The surface covered in this design run centred on the exposed edge of a β-strand in an acyl-CoA thioester hydrolase from Eubacteriales. A 67-residue minibinder lay against that edge, pairing backbone to backbone. All structures and outcomes here were computed by a model that judged predicted interfaces, and none was measured.

Target: MAAITDCEHLVQYYETDQMGVVHHSNYIRWFEEARTQLFEELGLGYKGMEEMGIISPVVGLTAKYKTMAKYCDTVVIRAEITRYTGVRFDIKYTIFDKETEQVRCTGTSEHCFINREGKVISMQKEKPVEHARFDELVNGKKG

Starting binder: GFDFSNFEVLAEFTFEDDRYVAVRDGDNIVLFRNDVPLPNVAAERLSNGQYAVYWRVDDEAYSRVFR

Computed backbone of the complex, before any changes:
Amino acid sequence: MAAITDCEHLVQYYETDQMGVVHHSNYIRWFEEARTQLFEELGLGYKGMEEMGIISPVVGLTAKYKTMAKYCDTVVIRAEITRYTGVRFDIKYTIFDKETEQVRCTGTSEHCFINREGKVISMQKEKPVEHARFDELVNGKKG
Amino acid sequence: GFDFSNFEVLAEFTFEDDRYVAVRDGDNIVLFRNDVPLPNVAAERLSNGQYAVYWRVDDEAYSRVFR
């Protein structure tokens, strides 16, 4: 099991301007779609995390806009967890056209873990089994 | 490194191996990339209290949202 996913998205008319060009704000929404899919595939989806009383808000997000996607394009949003410490994780994103593989947008997001009271927590302390699994997925190497 | 001690530092971040520092300059935000100030940075305060900054490098557009 790898800490990476490819999320397919068919560009909808409502995501575009009069010229059929996708507004940049939609790339950020597509990052979230891919991130959600990634965590579901890892067994750490929103419902499971909510049941544990854990939320992972975005602390910062950076995007680089390269080429424009258009109405009726199918894009792929590749999301990969690139850093995990138990208190923070980072995700790298690449959005590319499914057919041509032309890159539309790249970005990163930075996250922490909080409890229902909004206090930053350590997964190692609060959820050691989940922490060990996360840590192995992202940081595991033969020693 | 560049000495930022005389600035009100709003954020520091790294993207694609470049280091960025956002500082307040009066009513404006100045964004440094690898200790060099970028020209033509646009900034706004969002309704939720976060900042959004926008810049360009080599005709490519960028954005960052931070608190």

In the binder's last strand, A61, S63 and V65 made backbone hydrogen bonds to target Y65, A63 and L61, respectively. Binder E16 and E60 formed salt bridges with target K64, and binder R64 formed one with target E110. Each step altered the best design so far, and every change named is in the binder.

## Step 1: Positions 16, 61, 63 and 65

E16T, A61S, S63H and V65A together ranked far worse. No reliable binding pose emerged, so the new contacts were unknown. Threonine could not keep the salt bridge to target K64, and the other changes touched all three strand-pairing residues.

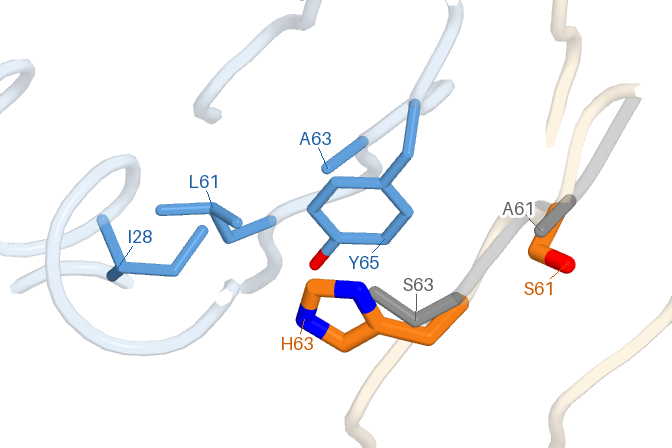
S63H and A61S are overlaid on the earlier pose near target I28, L61, A63 and Y65, with old side chains gray, new ones orange and target residues blue. The close-ups each come from a single predicted structure, whose polar contacts are dashed; a bond that most other predictions lack is treated as absent in the text.

## Step 2: Two acidic side chains

With F15E and E16D, the design was predicted to bind much more weakly, and its placement became uncertain. Binder F15 had rested against target T62, K64, G107 and T108. Glutamate may have suited that patch poorly, while the shorter aspartate may have struggled to reach target K64.

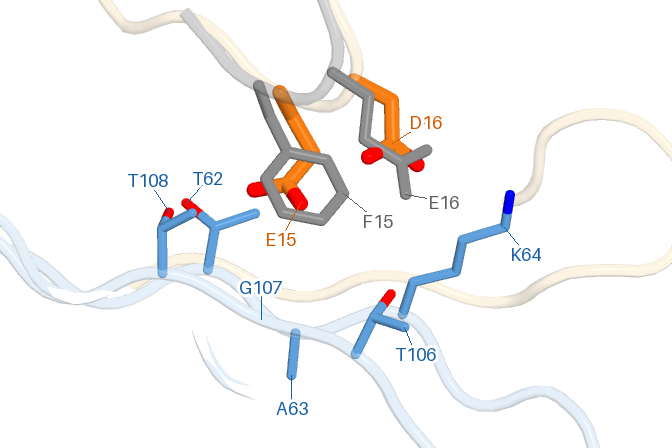
F15E and E16D are overlaid on the earlier pose beside target T62, K64, G107 and T108.

## Step 3: Larger rings

The combination F15W, A61F, Y62W and S63W was expected to reduce affinity sharply. The model found no convincing complex. Binder A61 and S63 had fitted closely against target Y65, and large rings there could have held the backbones apart.

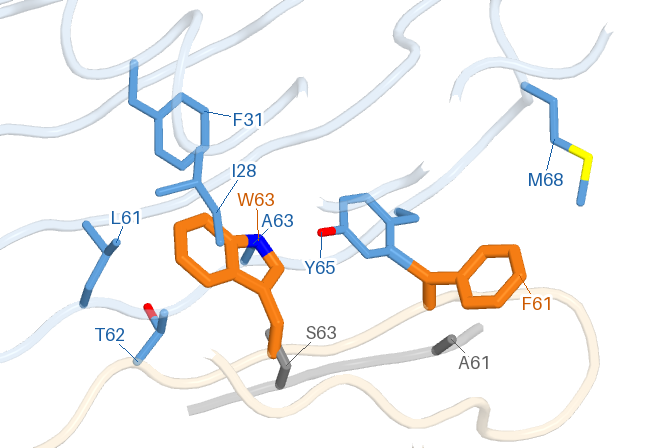
S63W and A61F appear with target I28, F31, A63 and Y65.

## Step 4: Positions 13, 61, 63 and 64

F13Y, A61M, S63I and R64M gave what was expected to be a far weaker binder, with no dependable pose. Isoleucine lacked the hydroxyl of binder S63, which had hydrogen-bonded to target Y65. Methionine could not reproduce the polar bonds from binder R64 to target T62 and E110.

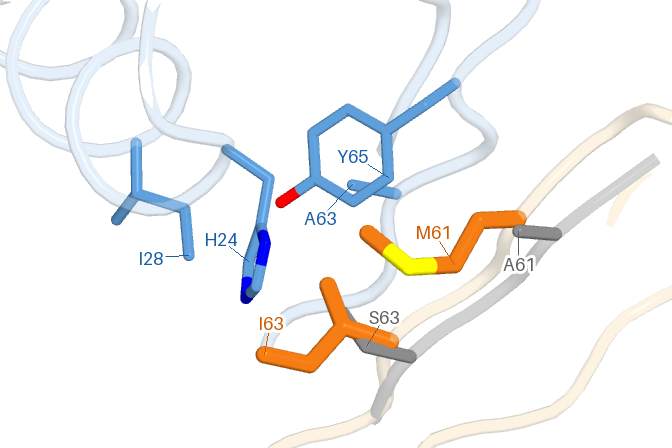
S63I and A61M are shown near target H24, I28, A63 and Y65.

## Step 5: Positions 7, 52, 62 and 64

The variant carrying F7Y, A52M, Y62F and R64Y was predicted to bind far more tightly and became the best design so far. Binder Y64 gave up arginine's hydrogen bond and salt bridge but lay across target G60, L61 and T62. Glycine has no side chain, so it plausibly left room for a flat ring to settle on the strand. Binder F62 kept the contact with target K64, and Y7 stayed clear of the interface.

Binder M52 reached the target's helical H24 and S25, where alanine had made no lasting contact. Binder Y54 gained packing against target Y65, and binder V65 against target I28 and L61, while binder F15 lost target K64, G107 and T108. This suggested a shift toward the helix, although the step could not single out one change as its cause.

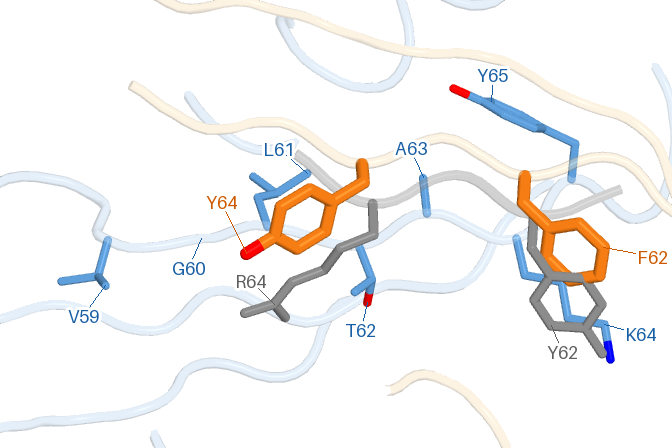
R64Y and Y62F are shown along target G60, L61, T62 and K64.

## Step 6: Positions 44, 54, 65 and 66

E44K, Y54H, V65L and F66M ranked far worse than the new best, and the model could not place the binder with confidence. Positions 44 and 66 had only grazed the target. The likelier causes were a smaller ring at 54, against target H24 and Y65, or leucine's different shape against target I28 and L61.

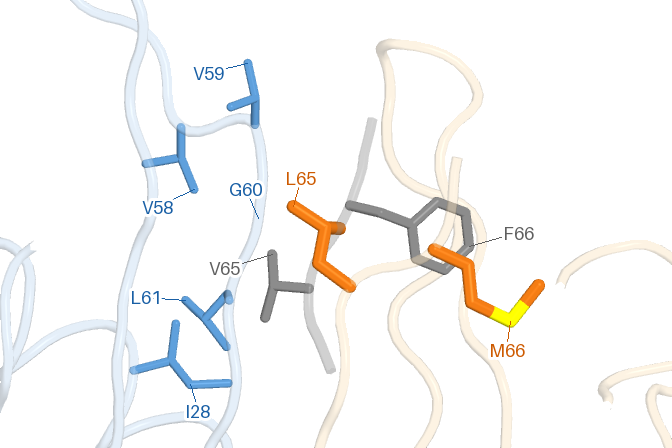
V65L and F66M appear beside target I28, V59 and L61.

## Step 7: Positions 52, 54, 63 and 66

Predicted binding was much weaker after M52Y, Y54S, S63W and F66Q. No clear pose remained. Serine removed the ring that had covered target H24 and Y65, while tyrosine and tryptophan added bulk that may have crowded the helix and strand.

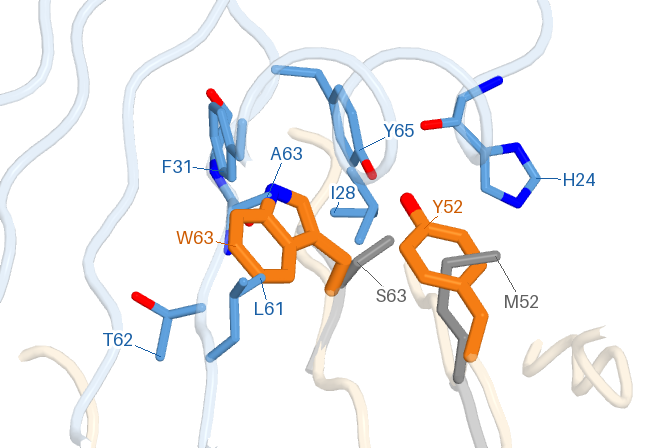
S63W and M52Y are overlaid on the earlier pose near target H24, I28, A63 and Y65.

## Step 8: Positions 16, 54, 61 and 66

A large loss of affinity was expected from E16P, Y54Q, A61E and F66W, which left the binding mode unresolved. Proline removed one charge partner of target K64. Target Y65 also faced polar side chains where it had met a ring and a methyl group.

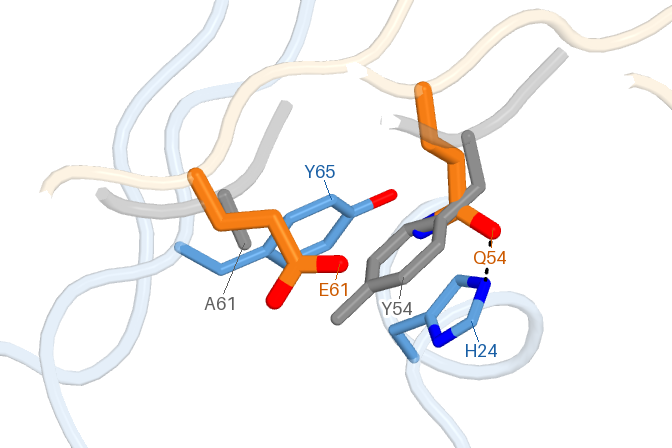
A61E and Y54Q are shown with target H24 and Y65.

## Step 9: Four consecutive residues

E60D, A61Q, F62E and S63Y were together predicted to weaken binding greatly, and no trustworthy pose was found. Binder E60 and F62 had both leaned on target K64. Extra negative charge near that lysine did not rescue the variant, perhaps because its hydrocarbon stem needed packing too, or because positions 61 and 63 had grown.

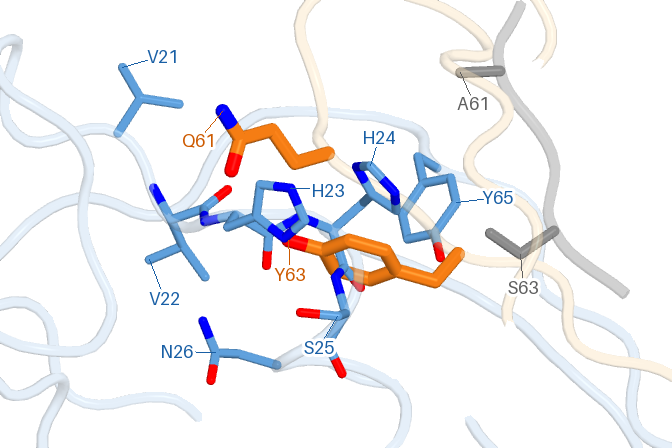
S63Y and A61Q are overlaid on the earlier pose near target H24, S25 and Y65.

## Step 10: Positions 52 and 61 to 63

A much weaker binder was expected from M52V, A61Y, F62E and S63V. The complex was again poorly defined. Valine generally suits strands, but it offered neither methionine's reach toward target H24 and S25 nor serine's hydroxyl beside target Y65.

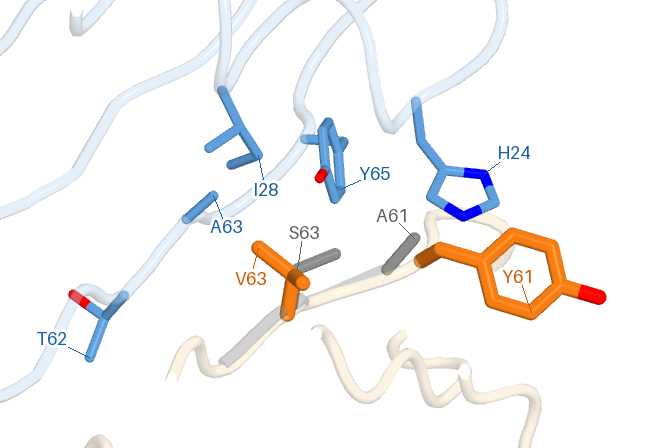
S63V and A61Y are overlaid on the earlier pose beside target H24, A63 and Y65.

## Step 11: A hydroxyl and a proline

Y54F with A61P ranked far worse and yielded no credible pose. Both original residues had touched target Y65. The loss of tyrosine's hydroxyl and proline's constraint on the backbone were each possible causes.

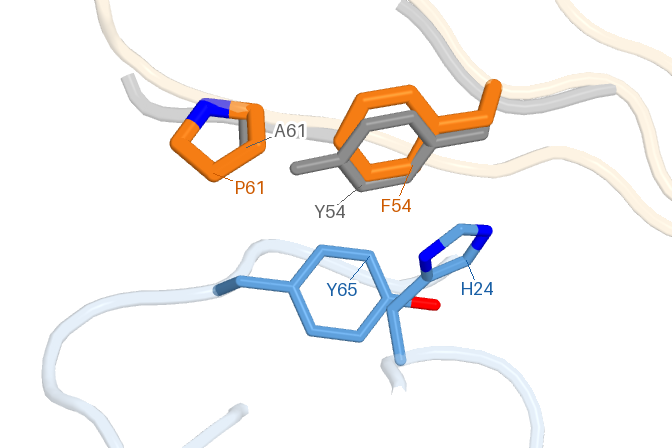
A61P and Y54F appear next to target H24 and Y65.

## Step 12: Revisiting positions 62 and 64

F62Y and Y64R, which restored two starting residues, were predicted to make binding far weaker. Binder R64 recovered its bonds to target T62 and E110, and binder F15 regained its wider contacts. However, binder M52 left target H24 and S25, and binder V65 left target I28.

Since Y7 and M52 were still present, the advantage from step 5 depended on the pair at 62 and 64. Position 64 seemed the likelier contributor, because either ring at 62 touched target K64.

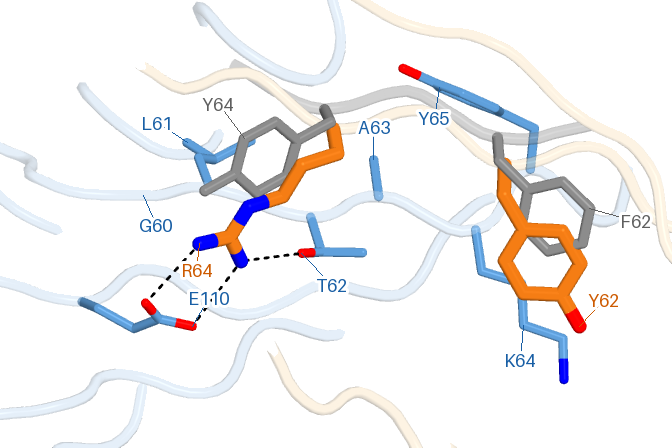
Y64R and F62Y are shown with target G60, T62, K64 and E110.

## Step 13: Positions 16, 54, 62 and 65

The set E16Q, Y54F, F62N and V65A was expected to lower affinity substantially. Its pose was too uncertain to read. Target K64 was offered one less charge and no ring, and alanine probably filled less of the space by target I28 and L61.

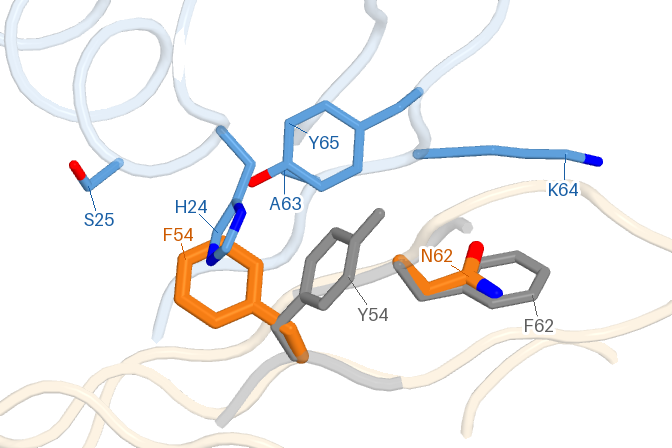
Y54F and F62N are overlaid on the earlier pose near target H24, K64 and Y65.

## Step 14: A charge reversal and a proline

E16R and F66P produced a design predicted to bind much more weakly, without a settled pose. Arginine would be expected to repel target K64, glutamate's former partner. Proline might also have distorted the strand next to binder V65.

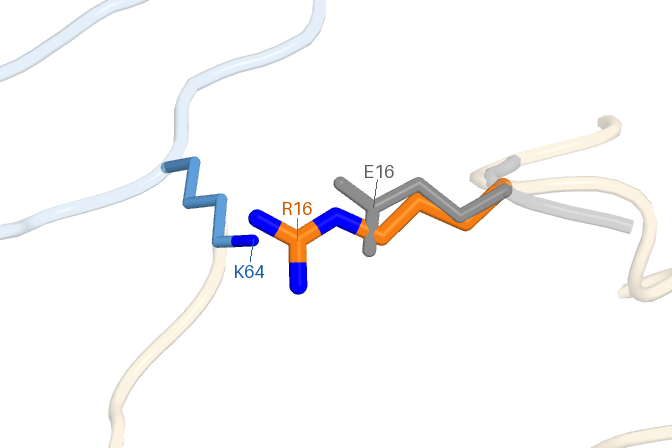
E16R is overlaid on the earlier pose beside target K64.

## Step 15: Positions 60, 61, 64 and 65

Combining E60S, A61Y, Y64M and V65I ranked far worse, and the interface could not be modelled reliably. Serine could form no salt bridge with target K64, and flexible methionine may have been a poor substitute for the ring over target G60, L61 and T62.

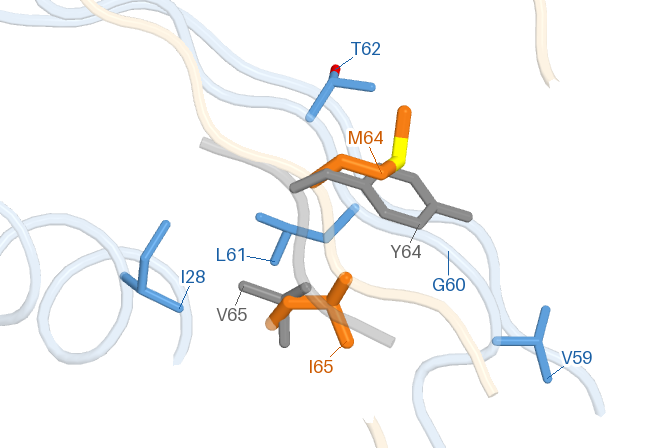
V65I and Y64M appear with target I28, G60, L61 and T62.

## Step 16: Positions 15 and 59

F15L and D59G were expected to enhance affinity, and both were carried forward. Binder L15 kept the contact with target T62, while binder E16 added packing to its salt bridge with target K64. Position 59 made no sustained contact before or after. A smaller residue at 15 or a more flexible loop may have let E16 settle closer, but their effects could not be separated.

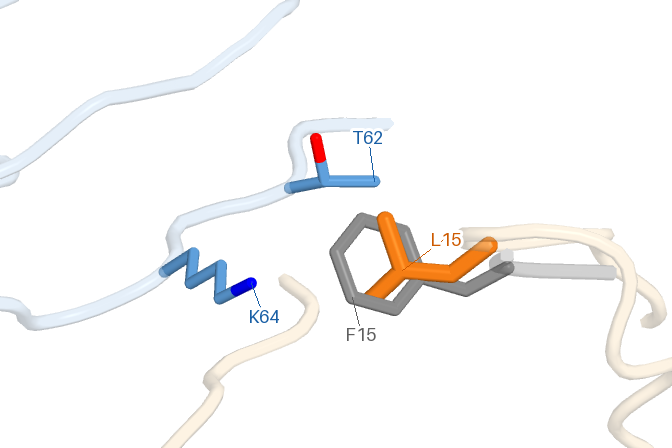
F15L is shown beside target T62 and K64.

## Step 17: Positions 55 and 61

Added to that design, W55F and A61P ranked worse. Binder P61 kept both the packing and the backbone hydrogen bond with target Y65, presumably through its carbonyl, so proline alone did not readily explain step 11. Position 55 remained outside the interface. Binder E16 lost its packing on target K64, for reasons the contacts did not reveal.

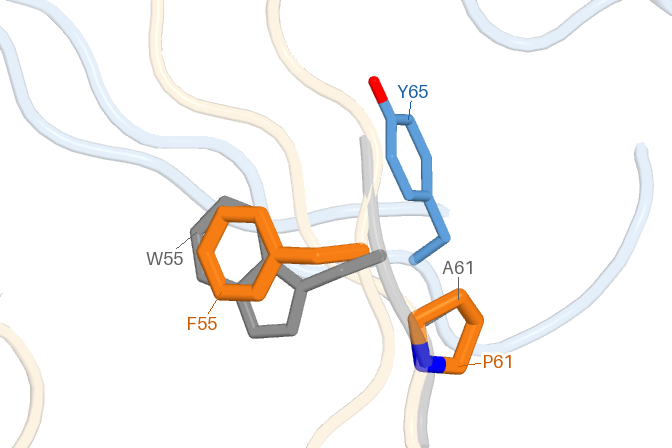
A61P and W55F are shown with target Y65.

## Step 18: Positions 62, 63, 65 and 66

F62Q, S63F, V65K and F66L were expected to give a much weaker binder. No firm pose was obtained. Lysine brought charge to the position facing the nonpolar target I28 and L61, and phenylalanine may have been too large for serine's place beside target Y65.

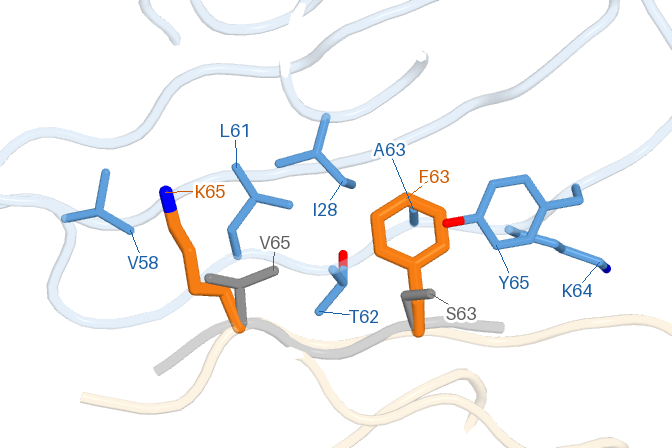
S63F and V65K are overlaid on the earlier pose near target I28, L61 and Y65.

## Step 19: Positions 37, 61, 62 and 64

With P37E, A61G, F62Y and Y64R, the design was predicted to bind more weakly. Binder G61 kept its backbone bond to target Y65 but, lacking a methyl group, lost the packing. Binder R64 hydrogen-bonded to target T62 without covering the strand as tyrosine had, and binder E60 lost its packing on target K64. Binder E37 made no lasting contact, and a new hydrogen bond from binder Q50 to the backbone of target V58 evidently did not compensate.

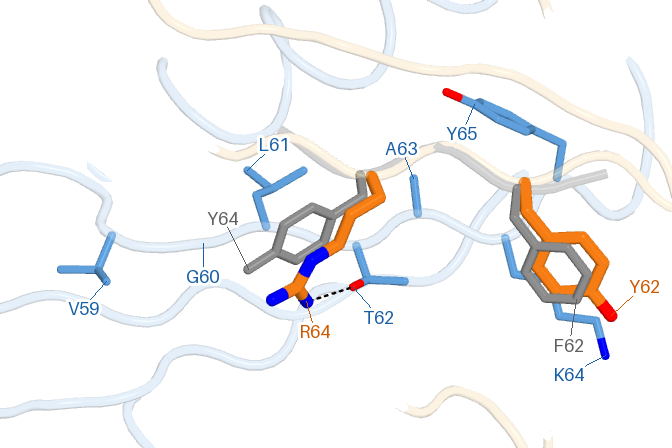
Y64R and F62Y appear along target G60, L61, T62 and K64.

## The resulting design

The best design overall came from step 16. It carried F7Y, F15L, A52M, D59G, Y62F and R64Y, ranked far better than the start, and had a confidently predicted interface.

Final binder: GFDFSNYEVLAEFTLEDDRYVAVRDGDNIVLFRNDVPLPNVAAERLSNGQYMVYWRVDGEAFSYVFR

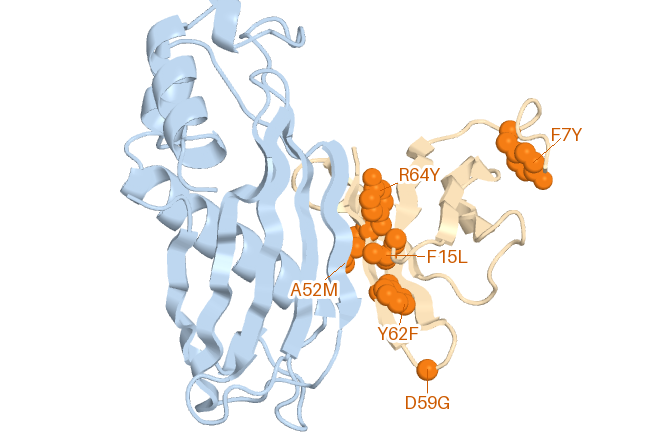
The whole final complex is shown with the target pale blue, the binder pale orange and side chains that differ from the start as orange spheres.

The predictions favored a binder strand paired with target L61, A63 and Y65 through binder positions 65, 63 and 61. Small side chains suited 61 and 63, with alanine and serine fitting against target Y65, while valine at 65 met target I28 and L61. The best-supported side-chain preference was for F62 with Y64, the tyrosine lying over target G60 to T62 in place of a salt-bridging arginine.

Around that strand, the favored design held target K64 with glutamates at 16 and 60 and the ring at 62. It also set leucine at 15 against target T62, methionine at 52 against target S25, and tyrosine at 54 against target H24 and Y65. Variants with bulk at 61 or 63, without either glutamate, or with replacements for binder Y54 or V65 all ranked far worse. Those changes always came in groups, so they marked combinations to avoid rather than firm rules for single positions.